User: The target is a DUF4468 domain-containing protein from Bacteroidales.

Target sequence: MKKIFLMLSLLISLIGTAQDKPLTYSEVIQVEGKTQSEIYGGLREWVATSFVNGKAVTQMEDQTTGTIILKAQFPFKKGGFYSAYTGKVEYILKLQSKDGRFRVEMSGITHENKPGNAPHCSLGLITTAEKSGKGGIDKGAHNKIWKEIKEKSAEQFSELITSLKALSNFSPIVEEEW

Starting binder: SEALMAAVLAAIRAYLEENPDSEAAQFLRQFARFLERRLSGEPPEEDEEGEPDEEDMEIMRRLLEELERRRRQ

Predicted structure:
Amino acid sequence: MKKIFLMLSLLISLIGTAQDKPLTYSEVIQVEGKTQSEIYGGLREWVATSFVNGKAVTQMEDQTTGTIILKAQFPFKKGGFYSAYTGKVEYILKLQSKDGRFRVEMSGITHENKPGNAPHCSLGLITTAEKSGKGGIDKGAHNKIWKEIKEKSAEQFSELITSLKALSNFSPIVEEEW
Amino acid sequence: SEALMAAVLAAIRAYLEENPDSEAAQFLRQFARFLERRLSGEPPEEDEEGEPDEEDMEIMRRLLEELERRRRQ
């Protein structure tokens, strides 16, 4: 009797808190023996070298808090049956440095198809929902692309983390003396 | 798979005649242009992806079923 009431109460609590949320990826990377200022400087250099040709726009830099926020994007290209979804995926990348570590957060993940494509095939903000939530006769295509955008976003985050870990694993910073 | 593509194209054209301004109309026009190219034997566009997989074929079958269902209304 007591076990059943406890299990029902827990189940009701889980149902009451389960909601779809904006898709977000986050990771903390350790950089032993480095100060916040040193890590912040390395992250600024990484941003400058990793996001060229207008692929990102810095939104905020604050050395005091060790914070860098940029708006970035990756291309999303589809042909054939799904060509109406061709465009880009935009996201916010937040880098926060502290003594010995930094945090990477990818959020605000948003799909926008290119001008000339069917406007309702811009899927907008990507959430934790399994399906896009768009109906209509093209619902199957919406849901396939929704899943693929999540997969590509996870791949993009993994690539960013790999690049940042290579920085953290110390390829030595070559100081130019003159 | 040519037979399915031809059936989908015909269903899209029929739907668009009656529903030229529907929410999906622009998507269906883009899809129809692709099907027209593939059925005519024209070479793929430079940025065109490979052959449709089984999931793509199932999406086309479901699209055909939905278009035919709506035509009966």
């Amino acid at each position: 009797m007591k076990k059943i009431f406890l299990m029902l109460s827990l189940l009701i609590s889980l149902i009451g808190t389960a909601q779809d949320k904006p898709l977000t990826y986050s990771e903390v990377i350790q950089v032993e023996g480095k100060t916040q200022s040193e890590i912040y400087g390395g992250l600024r250099e990484w941003v400058a070298t990793s996001f060229v040709n207008g692929k990102a726009v810095t939104q905020m830099e604050d050395q005091t808090t060790g914070t860098i926020i940029l708006k970035a994007q990756f291309p999303f290209k589809k042909g054939g049956f799904y060509s109406a979804y061709t465009g880009k995926v935009e996201y916010i990348l937040k880098l926060q440095s502290k003594d010995g570590r930094f945090r990477v957060e990818m959020s605000g993940i948003t799909h926008e198809n290119k001008p000339g494509n069917a406007p309702h095939c811009s899927l907008g903000l990507i959430t934790t929902a399994e399906k896009s939530g768009k109906g209509g006769i093209d619902k199957g295509a919406h849901n396939k692309i929704w899943k693929e955008i999540k997969e590509k976003s996870a791949e993009q985050f993994s690539e960013l983390i790999t690049s940042l870990k290579a920085l953290s694993n110390f390829s030595p910073i070559v100081e130019e003396e003159w | 798979s040519e037979a399915l593509m031809a059936a989908v194209l015909a269903a899209i054209r029929a739907y668009l005649e009656e529903n030229p301004d529907s929410e999906a109309a622009q998507f269906l026009r883009q899809f129809a242009r692709f099907l027209e190219r593939r059925l005519s034997g024209e070479p793929p566009e430079e940025d065109e992806e490979g052959e449709p997989d089984e999931e793509d074929m199932e999406i086309m079958r479901r699209l055909l079923e939905e278009l035919e269902r709506r035509r009966r209304q």

Advisor: Every structure and binding outcome here is a computed prediction rather than a measurement.

User: With the starting binder as the reference, does F31D+I59E reduce affinity? Phe31 in helix 2 rests on the target's Phe81, and Ile59 in helix 3 on its Tyr82, Gly140 and Lys144.

Advisor: Yes, predicted affinity falls sharply. Both new residues touch the target's Phe81, and Glu59 also meets its Tyr82 and Ala141, while the binder's Glu49 loses a salt bridge. Two charges against a largely nonpolar patch are probably costly to shield from water.

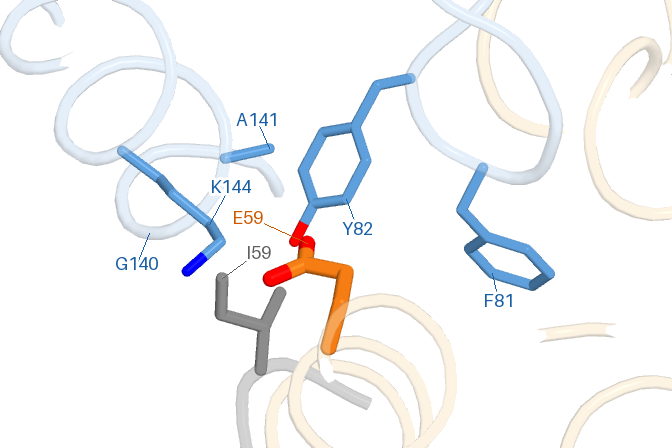
I59E with target Phe81, Tyr82, Gly140, Ala141 and Lys144, showing the old side chain in gray, the new in orange and target residues in blue. Here and below, any dashes link polar atoms that lie close in one sampled model; the discussion ignores those that don't recur across predictions.

User: How does L28F+E55Q look? Leu28 in helix 2 grazes the target's Ile137, and Glu55 in helix 3 forms a salt bridge with its Lys144.

Advisor: Poor; modelled binding deteriorates. Phe28 packs against the target's Ile137, but neutral Gln55 touches its Lys144 without the salt bridge. Lost charge pairing or added bulk could be responsible.

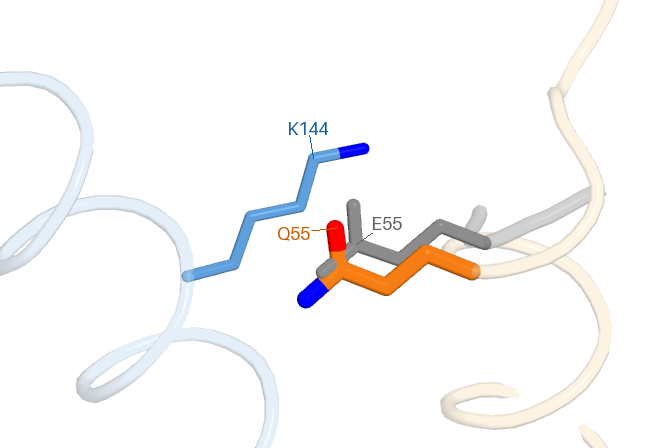
E55Q beside target Lys144.

User: Would R62E make the binder better? Arg62 in helix 3 has no lasting contact with the target.

Advisor: Probably not; the prediction looks unchanged. Glu62 only brushes the target's Gly140, so this position seems too peripheral for charge to matter much.

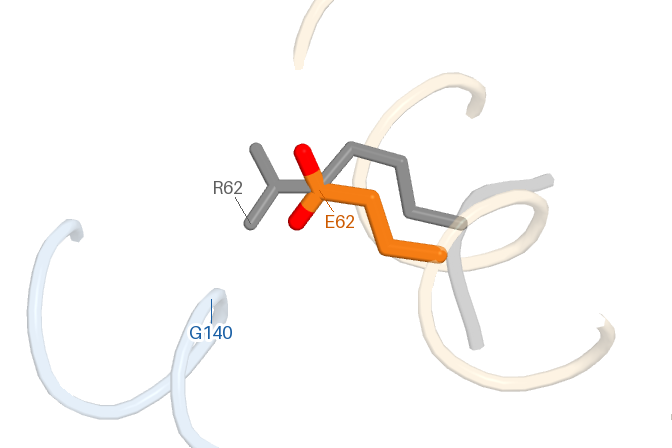
R62E beside target Gly140.

User: Would you expect Q30M+E48Y to loosen the hold? Gln30 in helix 2 touches the target's Ala84 and hydrogen-bonds to its Asn117 and Ala118 backbone. Glu48, in a loop, skims the target's Gly79 and Gly80.

Advisor: No, the predicted hold is unchanged. Met30 trades those hydrogen bonds for packing on the target's Ser83 and Ala84, and Tyr48 just reaches its Gly79. The binder's Gln26 picks up the bond to the target's Ala118, which may compensate.

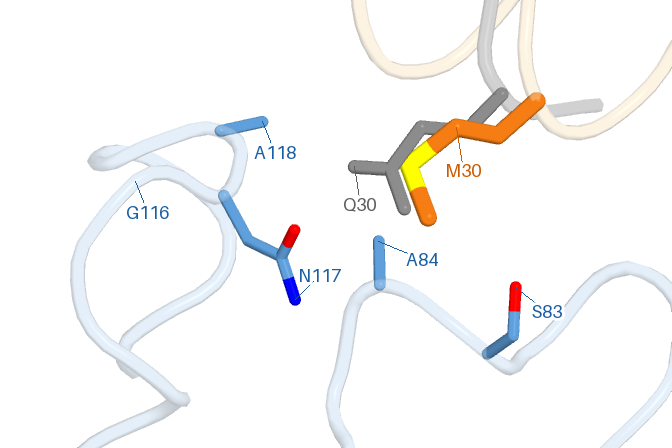
Q30M with target Ser83, Ala84, Gly116, Asn117 and Ala118.

User: Can L28M+E49D out-bind the reference? Leu28 lightly touches the target's Ile137, and loop residue Glu49 pairs with its Lys78.

Advisor: No, it is predicted to fall short. Met28 packs on the target's Ile137, and Asp49 keeps the salt bridge while adding a hydrogen bond to the target's Gly79 backbone. However, the binder's Pro52 and Ile59 leave the target's Phe81 and Tyr82, respectively, which may outweigh those gains.

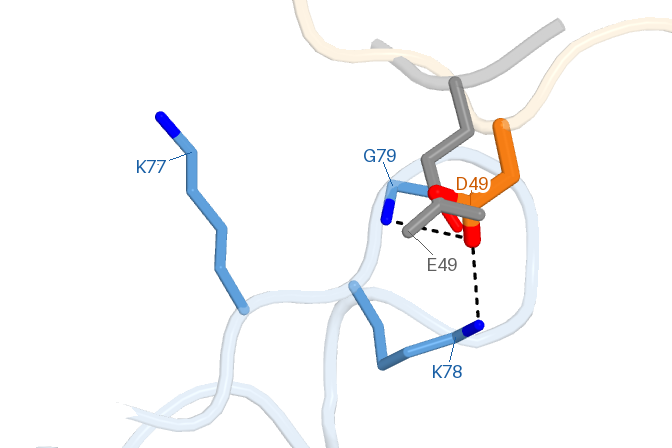
E49D with target Lys77, Lys78 and Gly79.

User: Does D56E reduce affinity? Asp56 in helix 3 lies against the target's Phe81 and Tyr82, hydrogen-bonds to that tyrosine and forms a salt bridge with its Lys144.

Advisor: Yes, computed affinity drops steeply, and the binder can no longer be placed reliably. Glutamate keeps the charge but is one carbon longer, so this site likely demands aspartate's exact reach.

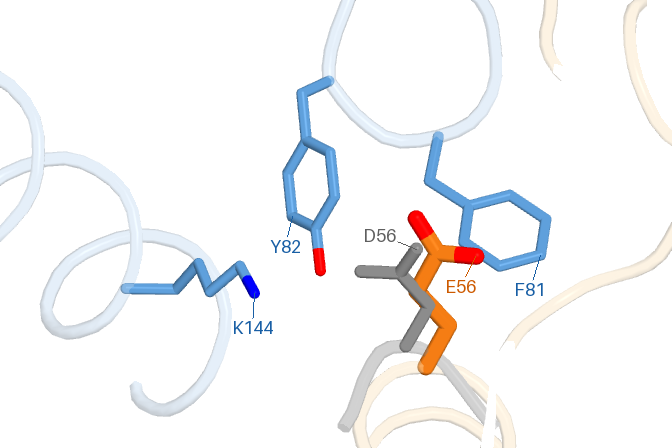
D56E with target Phe81, Tyr82 and Lys144.

User: How does E48Y+L63M look? Glu48 skims the target's Gly79 and Gly80, and Leu63 in helix 3 sits on its Ile137.

Advisor: Promising: predicted binding improves, and this variant becomes the reference. Tyr48 lies against the target's Gly79, and Met63 retains the contact with its Ile137. A flat ring may suit the exposed glycine backbone, and flexible methionine may fit more easily. E48Y brought no gain alongside Q30M, but neither mutation here is tested alone.

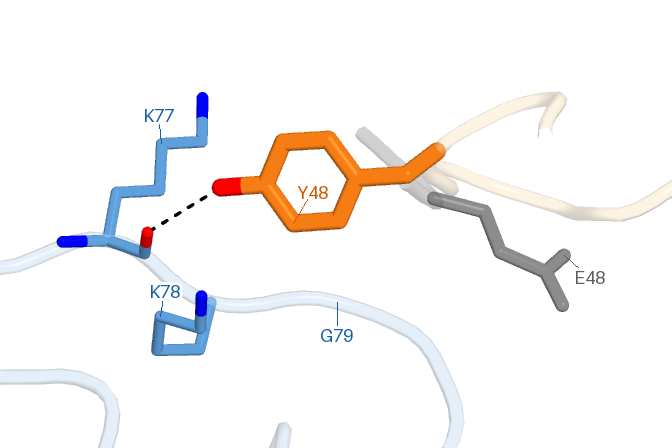
E48Y with target Lys77, Lys78 and Gly79, the old binder superimposed on the new pose.

User: Would F27M+I59F make the binder better? Phe27 in helix 2 contacts the target's Tyr85, Cys121, Asp138 and Ala141, and Ile59 its Tyr82, Gly140 and Lys144.

Advisor: Probably not; it looks far worse in the prediction. Met27 meets the target's His120, Cys121 and Asp138, while Phe59 touches only its Gly140 and Ala141. The ring may be too bulky at 59, though the two effects cannot be separated.

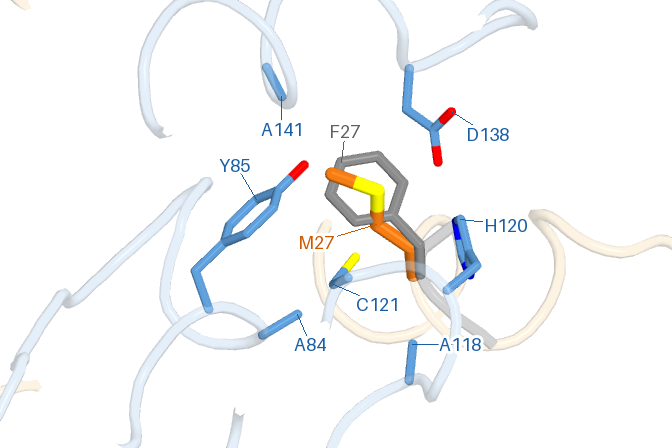
F27M with target Ala84, Tyr85, Ala118, His120, Cys121, Asp138 and Ala141.

User: Would you expect L67K+R70V to loosen the hold? Leu67 and Arg70, in helix 3, both press on the target's Ile137.

Advisor: Yes, the modelled hold loosens greatly, leaving no trustworthy arrangement of the complex. Lysine may bring charge too near that hydrophobic side chain, and valine may be too short to cover it.

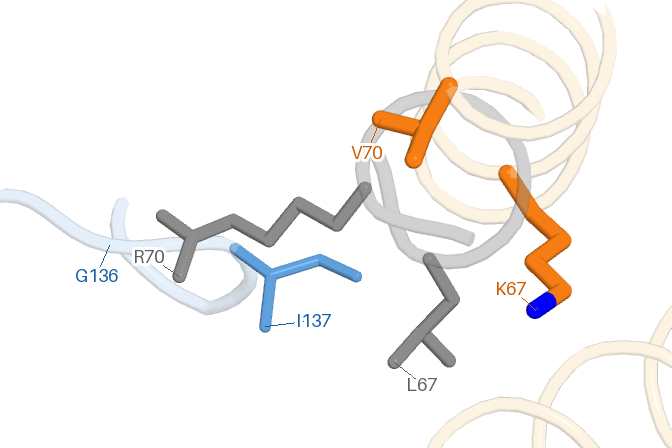
L67K+R70V with target Gly136 and Ile137.

User: Can E23D+L28I out-bind the reference? Loop residue Glu23 rests on the target's His120, and Leu28 now packs on its Ile137.

Advisor: No, computed binding is weaker. Asp23 makes a backbone hydrogen bond to the target's His120 but loses the packing. Ile28 still touches the target's Ile137, though the binder's Tyr15 and Met63 no longer do. Shortening one side chain and rebranching the other may disturb the fit.

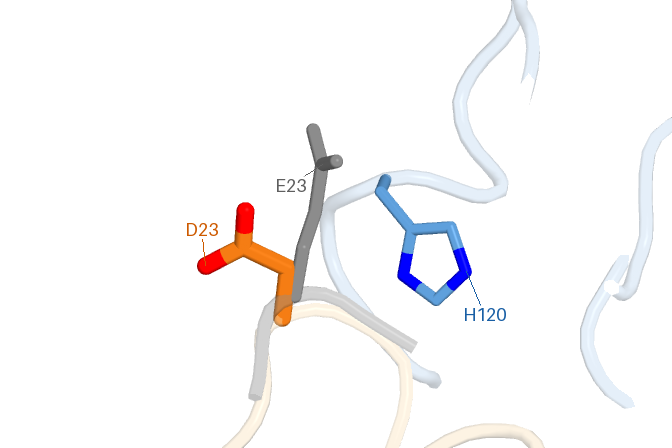
E23D beside target His120.

User: Does M5L+F31Q reduce affinity? Met5 in helix 1 grazes the target's Phe81, and Phe31 packs against it.

Advisor: No, predicted affinity seems steady. Leu5 makes no persistent contact, while Gln31 stays on the target's Phe81. The binder's Met63 gains that ring too, perhaps offsetting the salt bridges its Asp53 and Glu55 lose with the target's Lys144.

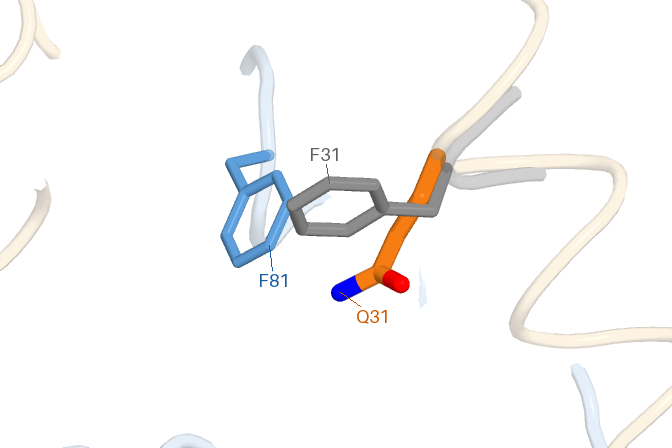
F31Q beside target Phe81.

User: How does A24P+F27A look? Ala24, early in helix 2, brushes the target's Asp138, and Phe27 contacts its Tyr85, Cys121, Asp138 and Ala141.

Advisor: Promising: modelled binding improves, making this the reference. Both new residues touch the target only lightly, around its His120 and Asp138. However, the binder's Phe31, Ile59 and Met63 gain contacts with the target's Asp138, Ala141 and Phe81, respectively. Removing the ring may let the helices settle closer, and proline may steady the helix's start.

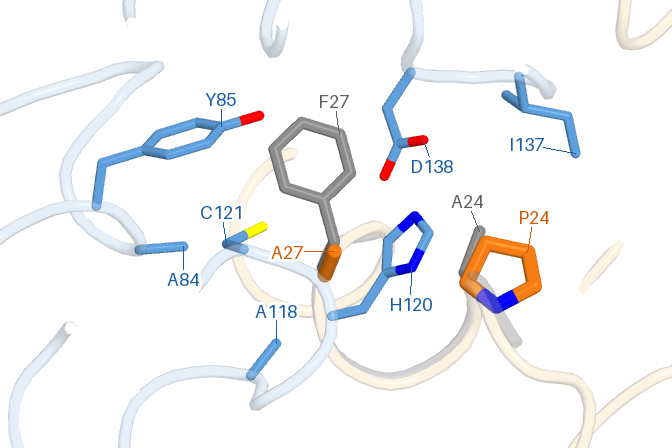
A24P+F27A with target Ala84, Tyr85, Ala118, His120, Cys121, Ile137 and Asp138.

User: Would F31Q alone make the binder better? Phe31 now lies against the target's Phe81 and Asp138.

Advisor: Probably, yes: predicted binding strengthens, and the variant becomes the reference. Gln31 keeps the contact with the target's Phe81 and hydrogen-bonds to its Asp138. A neutral amide can donate that bond, which neither phenylalanine nor a charged aspartate can. The bond was absent in M5L+F31Q, perhaps because the binder's Phe27 was in the way.

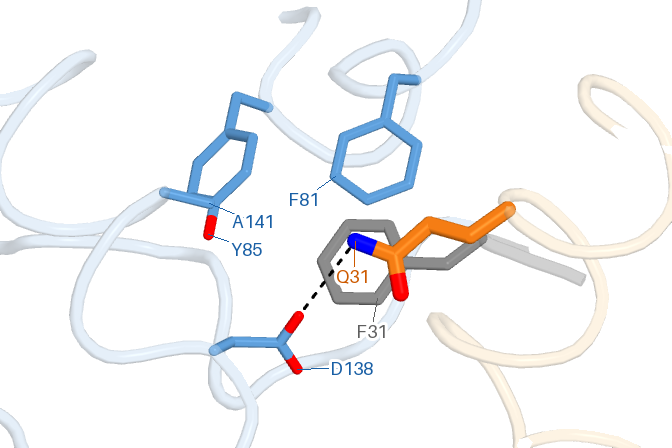
F31Q with target Phe81, Tyr85, Asp138 and Ala141.

User: Would you expect Q26M+R72A to loosen the hold? Gln26 in helix 2 hydrogen-bonds to the target's Gly116 backbone and touches its Ala118. Arg72 in helix 3 makes no steady contact.

Advisor: No, the computed hold stays about the same. Met26 lies on the target's Asn117 and Ala118, apparently making up for the lost bond, and Ala72 remains off the interface.

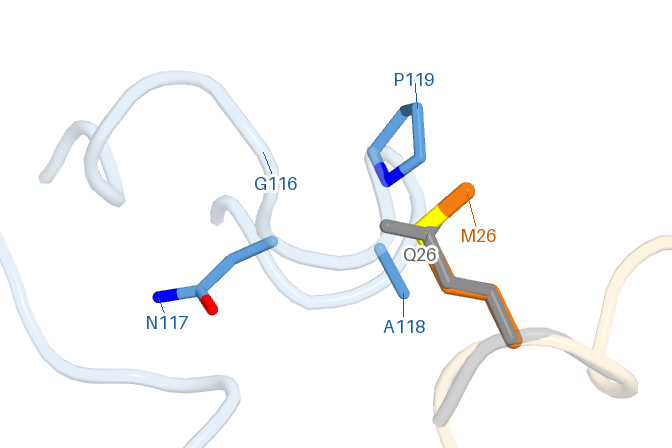
Q26M with target Gly116, Asn117, Ala118 and Pro119.

User: Can E42L out-bind the reference? Glu42 sits in a loop, without regular contact with the target.

Advisor: No, it is predicted to tie. Leu42 also stays clear of the target, which probably explains the tie, although the binder's Tyr48 gains contacts from the target's Lys77 to Gly79.

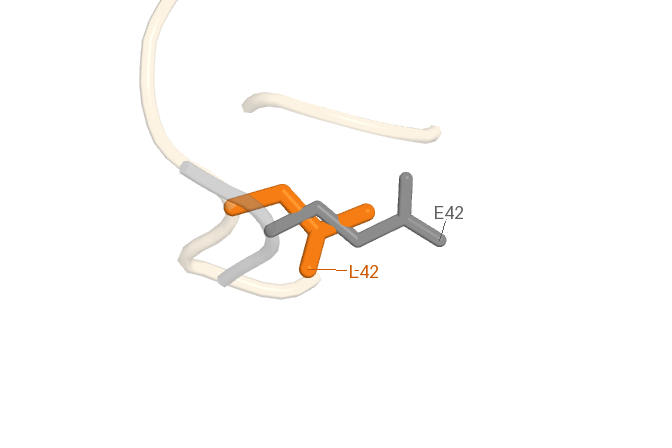
E42L, with no target residue near enough to draw.

User: Does Q30M+D47P reduce affinity? Gln30 now hydrogen-bonds to the target's Ser83 and touches its Ala84, and loop residue Asp47 forms a salt bridge with its Lys77.

Advisor: No, modelled affinity seems steady. Met30 packs on the target's Ser83 and Ala84, while Pro47 loses contact. The salt bridge may be worth little, or new loop contacts from the binder's Tyr48 and Glu49 may replace it.

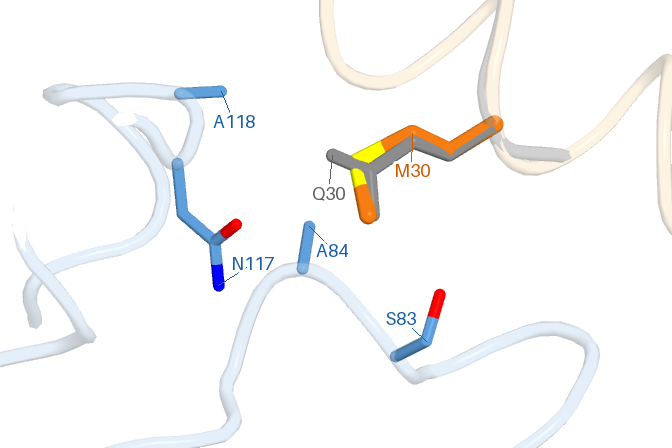
Q30M with target Ser83, Ala84, Asn117 and Ala118.

User: Which design is best overall?

Advisor: The one carrying A24P+F27A+F31Q+E48Y+L63M. It is predicted to bind far better than the starting binder, with a confidently modelled interface.

Final sequence: SEALMAAVLAAIRAYLEENPDSEPAQALRQQARFLERRLSGEPPEEDYEGEPDEEDMEIMRRMLEELERRRRQ

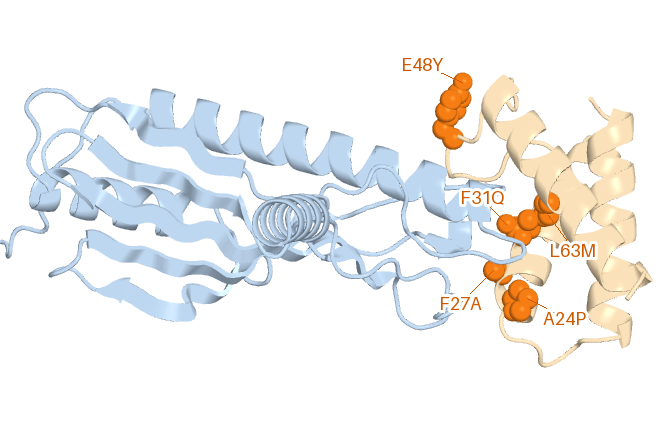
The whole final complex, with the target pale blue, the binder pale orange and side chains that differ from the start as orange spheres.

User: What does this target want from a binder?

Advisor: The predictions favor covering two hydrophobic residues on the target. Its Ile137 is surrounded by the binder's Tyr15, Pro24, Leu28, Met63, Glu66, Leu67 and Arg70, the charged ones probably contributing their carbon chains. Its Phe81 meets the binder's Gln31, Phe34, Met60 and Met63.

They also favor precise polar partners: short, acidic Asp56 for the target's Tyr82 and Lys144, and Gln31 for its Asp138, with small Ala27 and Pro24 nearby. Binder positions 26, 30, 42, 47, 62 and 72 appear tolerant.

The clearest change to avoid is lengthening the binder's Asp56. On evidence from paired mutations only, the predictions also disfavor charge or an aromatic ring at 59, an acid at 31, replacing Leu28, shortening Glu23 or Glu49, neutralizing Glu55, and giving up Leu67 and Arg70 together.